Nanobody design against Acetobacter syzygii peptide deformylase

The target is peptide deformylase from Acetobacter syzygii: MTVQPIIFFPDQRLKQICAPVIEFDNALRTLTVDLLDTLRAAPGIGITAPHIGINQRVVLLDLPQSNMPEIYINPEITWLSDNKKQNEEGSISMPGISAPVERSVTIRFCYTDLYGKEHTEEADGLRSICLQHEIDQLNGIFWIQRLSALRRTRLLTRYKNI

The starting binder is a nanobody, numbered sequentially along its chain: QVQLQESGGGLVQPGGSLRLSCAASGSISSFHKMGWYRQDPGKGRELVALITSRGSTYYAGSVKGRFTISRDNAKNTVYLEMSSLKPEDTAVYYCNAKKLFASMLLEQFWGQGTQVTVSS

Co-folded model of the target and the binder:
């Protein structure tokens, strides 16, 4: 169980649609431990398997108000509220940069836990923002793609000058 | 801006013990994560031990069972109790604190470091 190297933008692996997890086995458990170790060493509150170069639909969140890390296997948003809000976002894969991104205030989503049990939940607040951000990553959508073309160009110029 | 001040480093013989302290200029309850990194000359900083605001801990494999991280919110201080020290533990030890900056991203704060030397 080790801290893994993080994949940094503009690595092409951040654009790939991740494969679903099929087997709920020791390899999956090892992946989640490696993701947690990596997340804890990094300046982030969320991580996905593609952030360490693994093409699997696994999300971990380590939110400030949670007692334990949250593990989401094959998560899928099933409903997005019409009520939306801008929030400052960043990524462990793009250090030193943040920008306001519009997200739905509330979502409904389904997922599988480590034991293969399926769940349906509603999320709001920071948890809703993080889930939308990380599920985008599983779908090959890096967070800056949610910015307007003009704002994305300006952000990329800032990033190059870091 | 938050300031972190390490203390407790020094020279110790193999098998010895040291206690590192990291005093914060503000409330440590506002930090999502605090911990200790160490660095050999010419290398990057490695996470040694971490404690979350909720009290969960992590240890690098090389120090597990020998080092203990703890926090005292009243004193705004994080401690690293190091025992059974080995020459391989010789490094500069840095206190680190991470605070929510943006969704998905924590801002980091670093101390100036304290030298630990394990030598006969």
């Amino acid at each position: 169980m080790t801290v893994q190297p993080i994949i940094f933008f503009p690595d092409q692996r951040l654009k790939q649609i991740c494969a679903p997890v099929i087997e709920f086995d020791n390899a999956l458990r090892t992946l989640t431990v490696d993701l947690l170790d990596t997340l804890r060493a990094a300046p982030g509150i969320g991580i996905t398997a593609p952030h360490i170069g693994i093409n699997q639909r696994v999300v971990l969140l380590d939110l400030p108000q949670s007692n334990m890390p949250e593990i989401y296997i094959n998560p899928e948003i099933t409903w997005l509220s019409d009520n939306k809000k801008q929030n400052e976002e960043g990524s462990i894969s793009m250090p030193g940069i943040s920008a306001p991104v519009e997200r739905s205030v509330t979502i409904r989503f389904c997922y599988t836990d480590l034991y293969g049990k399926e769940h349906t939940e509603e999320a709001d607040g920071l948890r809703s923002i993080c889930l939308q951000h990380e599920i985008d990553q599983l779908n090959g959508i890096f967070w800056i793609q949610r910015l307007s073309a003009l704002r994305r160009t300006r952000l990329l110029t800032r990033y190059k000058n870091i | 801006q938050v300031q972190l001040q390490e203390s407790g480093g020094g020279l110790v013989q193999p098998g010895g013990s040291l206690r590192l302290s990291c005093a914060a200029s503000g409330s440590i309850s506002s930090f999502h994560k605090m911990g200790w990194y160490r660095q050999d000359p010419g290398k990057g900083r490695e996470l040694v031990a971490l404690i979350t605001s909720r009290g969960s801990t992590y240890y690098a494999g090389s120090v597990k069972g020998r080092f203990t991280i703890s926090r005292d919110n009243a004193k705004n201080t994080v401690y690293l109790e190091m025992s059974s020290l080995k020459p391989e533990d010789t490094a500069v030890y840095y206190c680190n604190a991470k605070k929510l900056f943006a969704s998905m991203l924590l801002e980091q704060f670093w101390g100036q470091g304290t030298q630990v030397t394990v030598s006969s």

All structures and binding effects described here are computed predictions, not measurements.

Trial 1. The predicted effect of S56→A/Y58→I on binding is negative. In the binder's CDR2, Y58 rests against target D37, whereas the smaller isoleucine lies against R40. Binder S56 only grazes target N67, and alanine makes no lasting contact. Losing the aromatic ring, the serine hydroxyl or both may explain the decline. The starting design is kept.

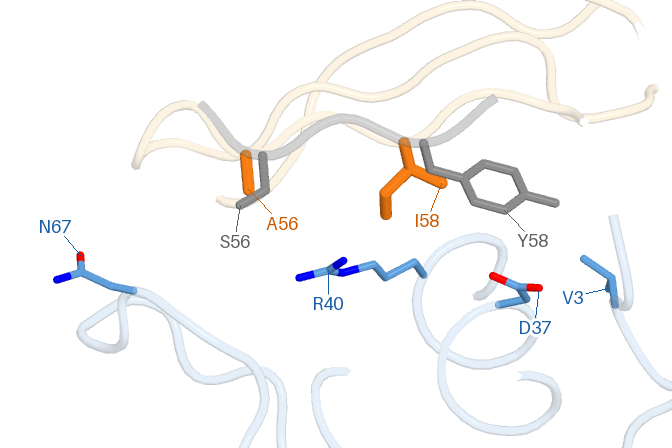
Y58→I and S56→A near target D37, R40 and N67, with old side chains in gray, new ones in orange and target residues in blue. Only one of the repeated predictions is pictured each time, with dashes for its possible hydrogen bonds; the text counts only contacts that most of the models share.

Trial 2. Following R54→D/Y58→N, the binder is predicted to bind much more weakly. In CDR2, R54 lies along target Q65 and N67 and hydrogen-bonds to both, while the short aspartate hardly reaches Q65. The new N58 hydrogen-bonds to target R40, but binder K33 and Y37 lose their bonds to the backbone of target L39 and A41. The disturbance thus appears to spread beyond CDR2, and the pair is dropped.

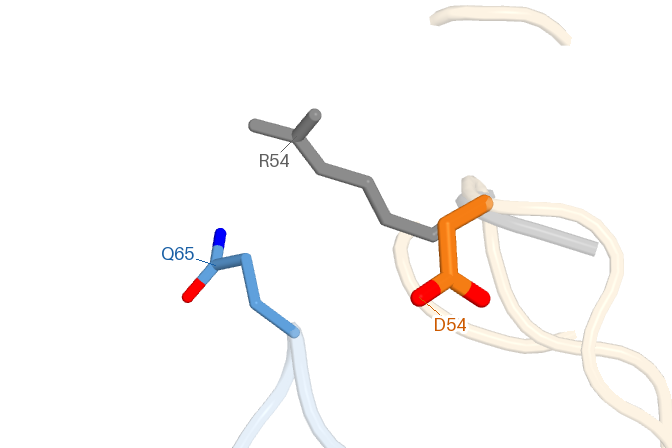
R54→D beside target Q65, with the old binder laid onto the new pose.

Trial 3. The R54→N/Y58→R/M104→Y change is expected to hurt binding severely. No reliable model of the complex emerges, so the new contacts are unknown. In the starting design, M104 of CDR3 sits in a pocket formed by target G46, C130, H133 and E134. A rigid tyrosine may fit there poorly, although the CDR2 changes could also be responsible. None is retained.

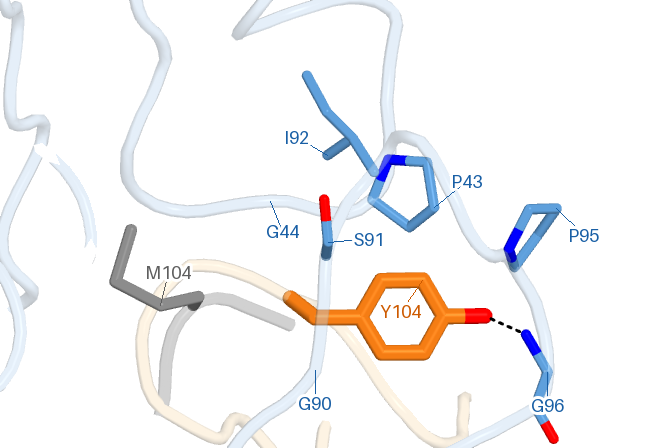
M104→Y with target P43, G44, G90, S91, I92, P95 and G96.

Trial 4. The predicted effect of M104→I/L106→A on binding is about neutral. Binder I104 still contacts target C130 and H133 and adds a backbone hydrogen bond with I45. Also in CDR3, A106 keeps the backbone bond to target P43 but gives up leucine's packing on P43, G44 and I45. The binder shifts, and its K33 bonds to the backbone of target L63 and S66 in place of L39. Gains and losses may cancel, and the starting design stays.

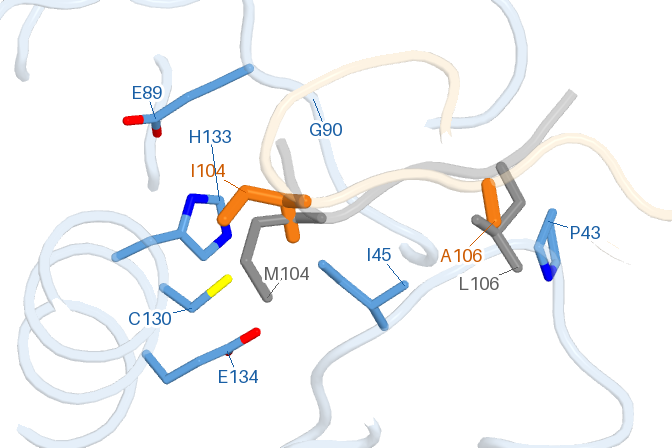
M104→I and L106→A with target P43, I45, E89, C130 and H133.

Trial 5. Following L50→Y/M104→S, predicted binding is far weaker, and the binder finds no dependable placement. Serine would leave much of methionine's pocket empty, while tyrosine adds bulk where L50 of CDR2 meets target R40. Either could be costly, and neither is kept.

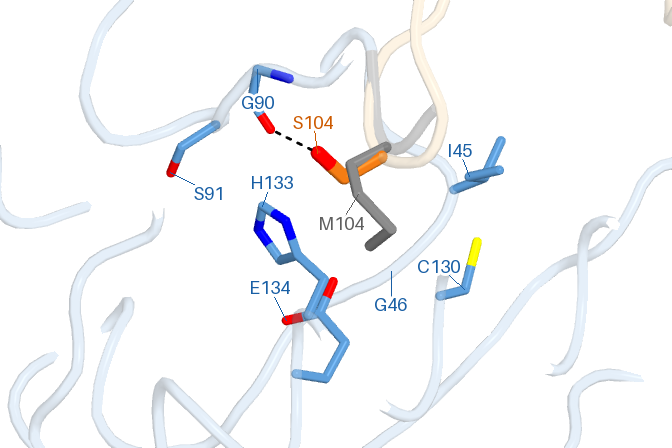
M104→S with target I45, G46, C130, H133 and E134.

Trial 6. The L50→Y/S103→D change is predicted to hurt binding. Binder Y50 still lies against target R40, but binder K33 loses its bonds to the backbone of target L39 and G44. In CDR3, D103 preserves serine's backbone bonds with target E88 and G90 and extends to L126 and I129. A carboxylate probably suits these nonpolar residues poorly, particularly with target E89 alongside. The starting design remains the best design so far.

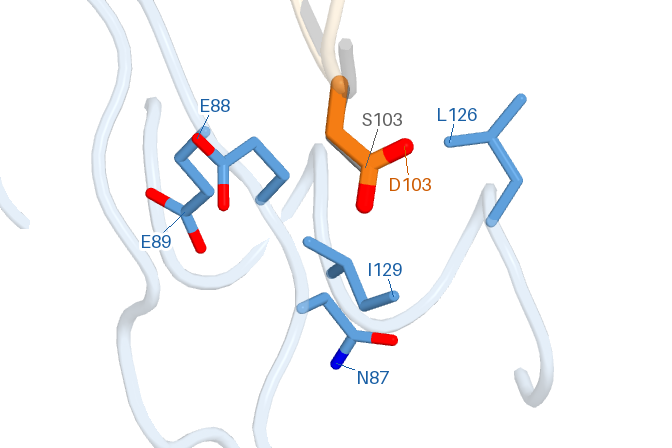
S103→D with target N87, E88, E89, L126 and I129.

Trial 7. The computed effect of L105→Q/L106→W on binding is negative. Binder L105 packs against target G90 and S91, whereas glutamine moves over to P43. The large W106 reaches target D62, L63 and P64, the binder shifts, and H32 in its CDR1 loses hold of D62. Tryptophan may be competing for that surface, though trial 4 lost the same hold without a predicted penalty. Both leucines stay.

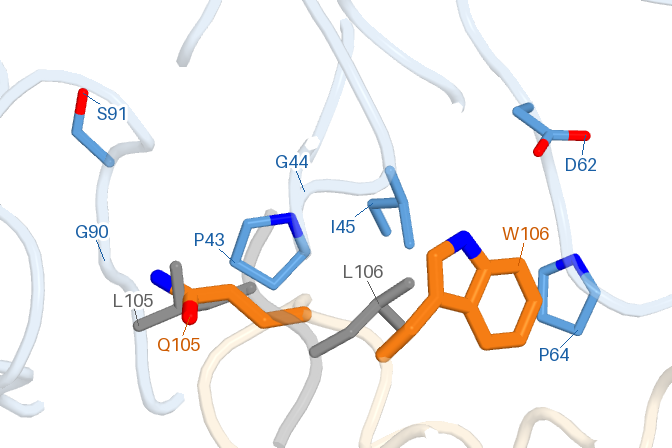
L106→W and L105→Q with target P43, D62, P64, G90 and S91.

Trial 8. Following S53→N/K98→Q, the binder is predicted to bind more strongly. In CDR2, S53 only brushes target P64, while the longer asparagine hydrogen-bonds to its backbone. In CDR3, Q98 touches target A42 and P43 more lightly than lysine did. The gain could come from the new bond or from removing a charge beside nonpolar residues. This becomes the best design so far.

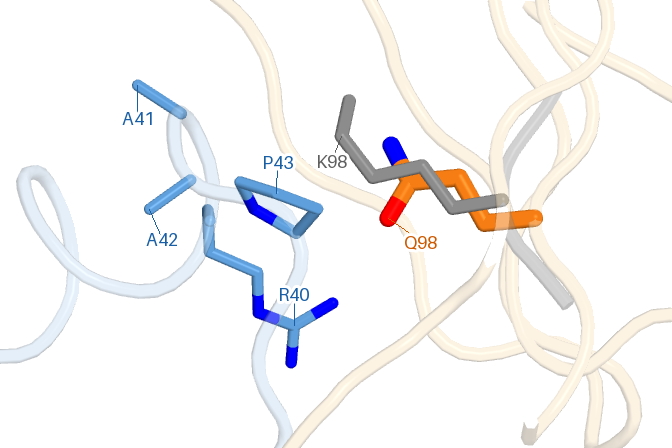
K98→Q with target R40, A41, A42 and P43.

Trial 9. The L100→R/F101→L/S103→P change is expected to hurt binding badly. These CDR3 substitutions leave no credible bound arrangement. Proline lacks the amide hydrogen that position 103 probably needs for its backbone pairing with target E88 and G90. Arginine also puts a charge where binder L100 meets the nonpolar target I45. Binder F101 had little contact to lose. All three are discarded.

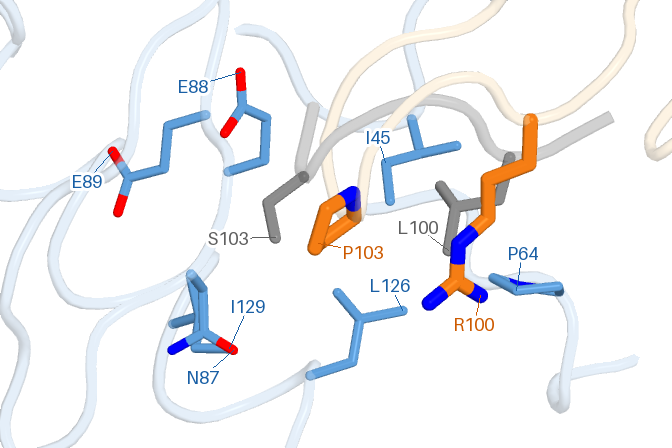
S103→P and L100→R with target I45, E88, E89, L126 and I129.

Trial 10. The predicted effect of H32→F/L50→W on binding is strongly negative. Binder F32 covers target D62, L63 and P64 as histidine did, but cannot hydrogen-bond to the D62 backbone. Binder W50 has no stable contact with the target, and binder K33 again loses its bonds to target L39 and G44. The same loss accompanied tyrosine in trial 6, suggesting that a large ring at 50 unsettles this region. The trial 8 design stands.

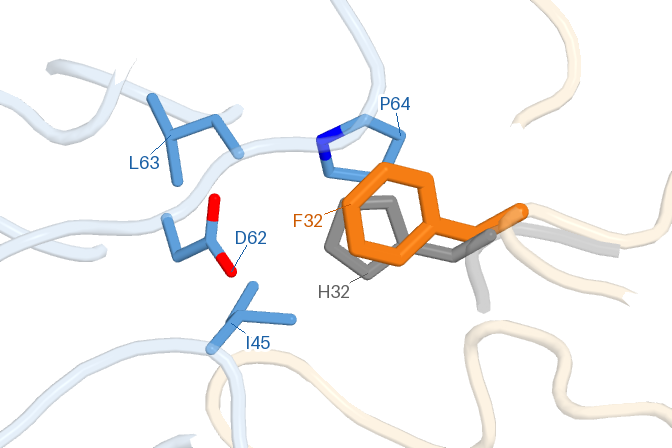
H32→F with target I45, D62, L63 and P64.

Trial 11. Following L50→M/F101→R/S103→L, predicted binding is stronger. Binder L103 keeps the backbone bonds with target E88 and G90 and packs against N87, L126 and I129. Aspartate also reached L126 and I129, but leucine matches their nonpolar character. Binder M50 and R101 make only glancing contact with target R40 and E88, respectively, while binder H32 and M104 gain packing on target I45. Leucine is the likeliest contributor, though it is not tested alone. All three changes are carried forward.

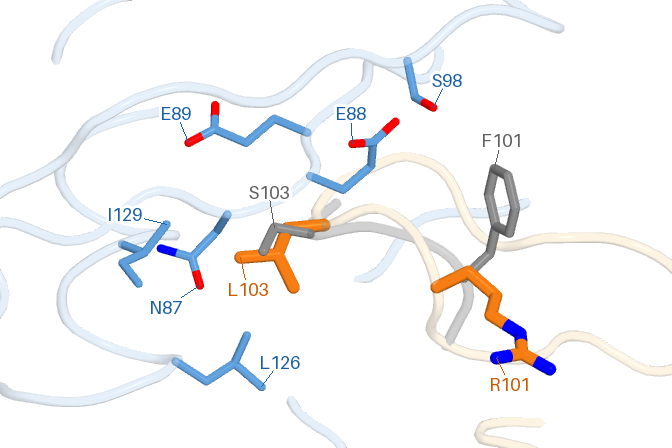
S103→L and F101→R with target N87, E88, S98, L126 and I129.

Trial 12. The R54→L/S56→D/Y58→M change is predicted to hurt binding greatly. Binder L54 only skims target P64, S66 and N67, losing arginine's hydrogen bond to N67. Binder D56 forms a salt bridge with target R40, and M58 contacts target M1, D37 and R40. However, framework residue L47 leaves R40, and binder M104 loses a backbone bond with target I92 that the best design so far has. The salt bridge apparently fails to compensate, and the set is dropped.

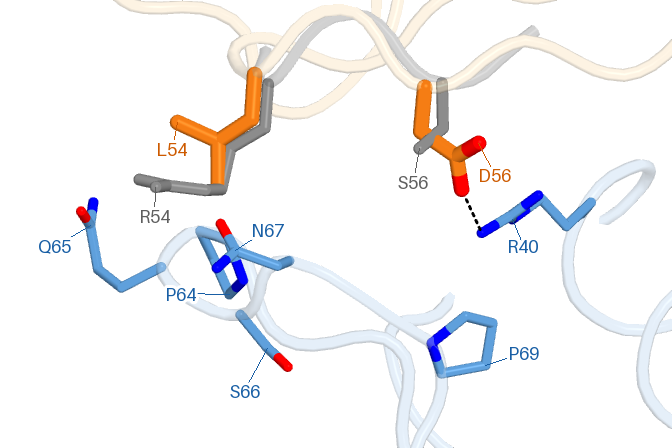
R54→L and S56→D with target R40, P64, S66 and N67.

Trial 13. The predicted effect of R54→V/Y58→H on binding is positive. Binder V54 packs against target Q65 and N67 without arginine's hydrogen bond, so that bond is evidently dispensable here. Binder Y58 had by now settled against target R40, whereas histidine spans L36, D37 and R40 and hydrogen-bonds to D37. A compact polar ring plausibly suits this charged helix surface, although valine may share the credit. This is now the best design so far.

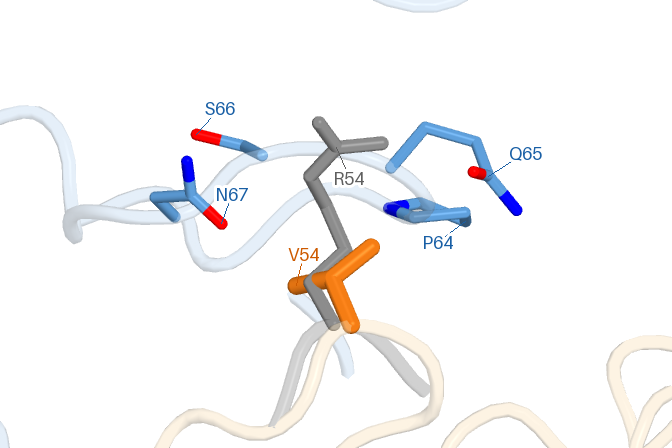
R54→V with target P64, Q65, S66 and N67.

Trial 14. Following S56→G/L105→I, the binder is expected to bind much more weakly. Glycine removes the hydrogen bond that binder S56 now makes to the backbone of target N67. Binder I105 retains target G90 and S91 but misses P95, which leucine reaches, and binder M104 loses its backbone bond with target I92. Branching close to the backbone may alter how the CDR3 tip sits. Neither change is kept.

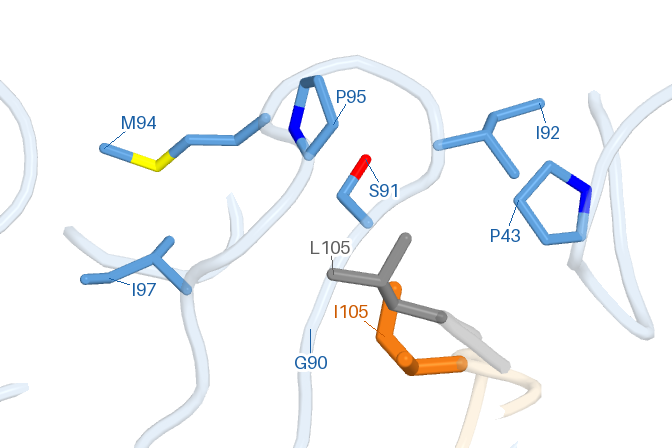
L105→I with target G90, S91, I92 and P95.

Trial 15. The H32→V/M104→H change hurts predicted binding. Binder V32 touches only target P64, giving up I45 and the bond to D62. Binder H104 hydrogen-bonds to target G46 and E134 but loses C130 and the I92 backbone bond, and binder L105 comes away from target G90, S91 and P95. The new polar bonds seem not to repay these losses, so the trial 13 design is retained.

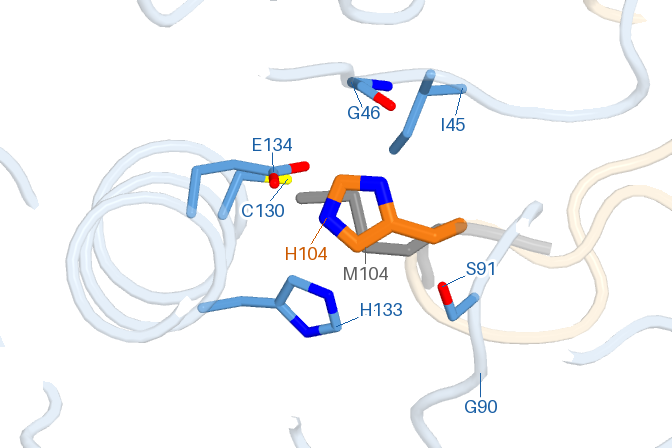
M104→H with target I45, G46, C130, H133 and E134.

Trial 16. The computed effect of L103→S/L105→G on binding is strongly negative. Binder S103 maintains the backbone bonds with target E88 and G90 but leaves N87, L126 and I129. Binder G105 makes only faint contact with the target, and binder M104 again loses its bond with target I92. Backbone pairing seems unable to make up for the missing side chains, and both leucines are kept.

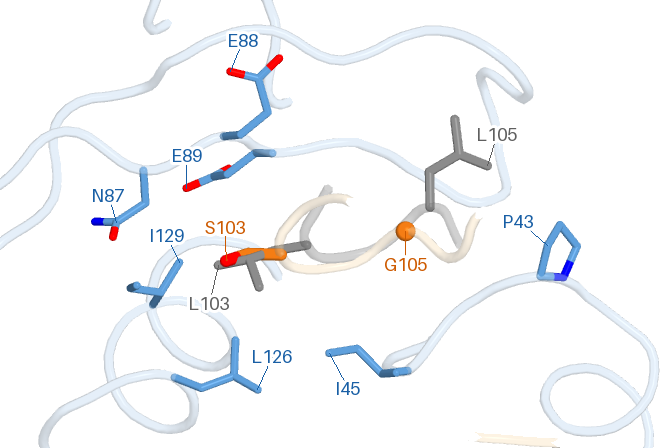
L103→S and L105→G with target P43, N87, E88, L126 and I129.

The best design overall comes from trial 13 and carries L50→M/S53→N/R54→V/Y58→H/K98→Q/F101→R/S103→L. It is predicted to bind far better than the starting design, and its interface is modelled with confidence.

Its sequence is: QVQLQESGGGLVQPGGSLRLSCAASGSISSFHKMGWYRQDPGKGRELVAMITNVGSTHYAGSVKGRFTISRDNAKNTVYLEMSSLKPEDTAVYYCNAQKLRALMLLEQFWGQGTQVTVSS

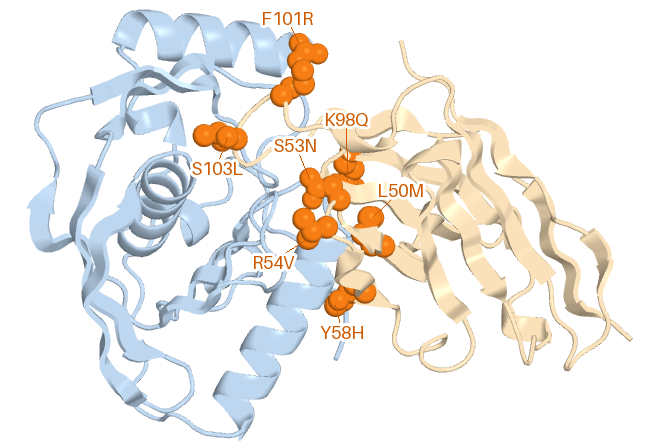
The final complex, with the target in pale blue, the binder in pale orange and side chains that differ from the start as orange spheres.

Because every trial combines changes, preferences at single positions remain inferences. The predictions favor a nonpolar CDR3 tip held by backbone hydrogen bonds to target P43, E88, G90 and I92. Binder position 103 prefers leucine against target L126 and I129. Position 104 suits methionine in the pocket at target C130, H133 and E134, with isoleucine possibly tolerated. Leucine at 105 covers target G90, S91 and P95, and leucine at 106 covers P43 to I45, though this packing seems less essential.

Around the tip, the predictions favor polar groups that reach the target's backbone: binder H32 to D62, K33 to L39, A42 and G44, Y37 to A41, and S56 to N67. They also favor histidine at binder position 58 against target D37, together with valine at 54 against Q65 and N67. Binder N53 and Q98 arrive together in a predicted gain, though N53's bond is not evident in the final model.

The predictions disfavor designs with large aromatic residues at binder position 50, aspartate or proline at 103, serine, tyrosine or histidine at 104, or any of the tested replacements for H32, S56 and L105. A new hydrogen bond or salt bridge is not expected to help when it comes at the cost of the CDR3 tip's fit.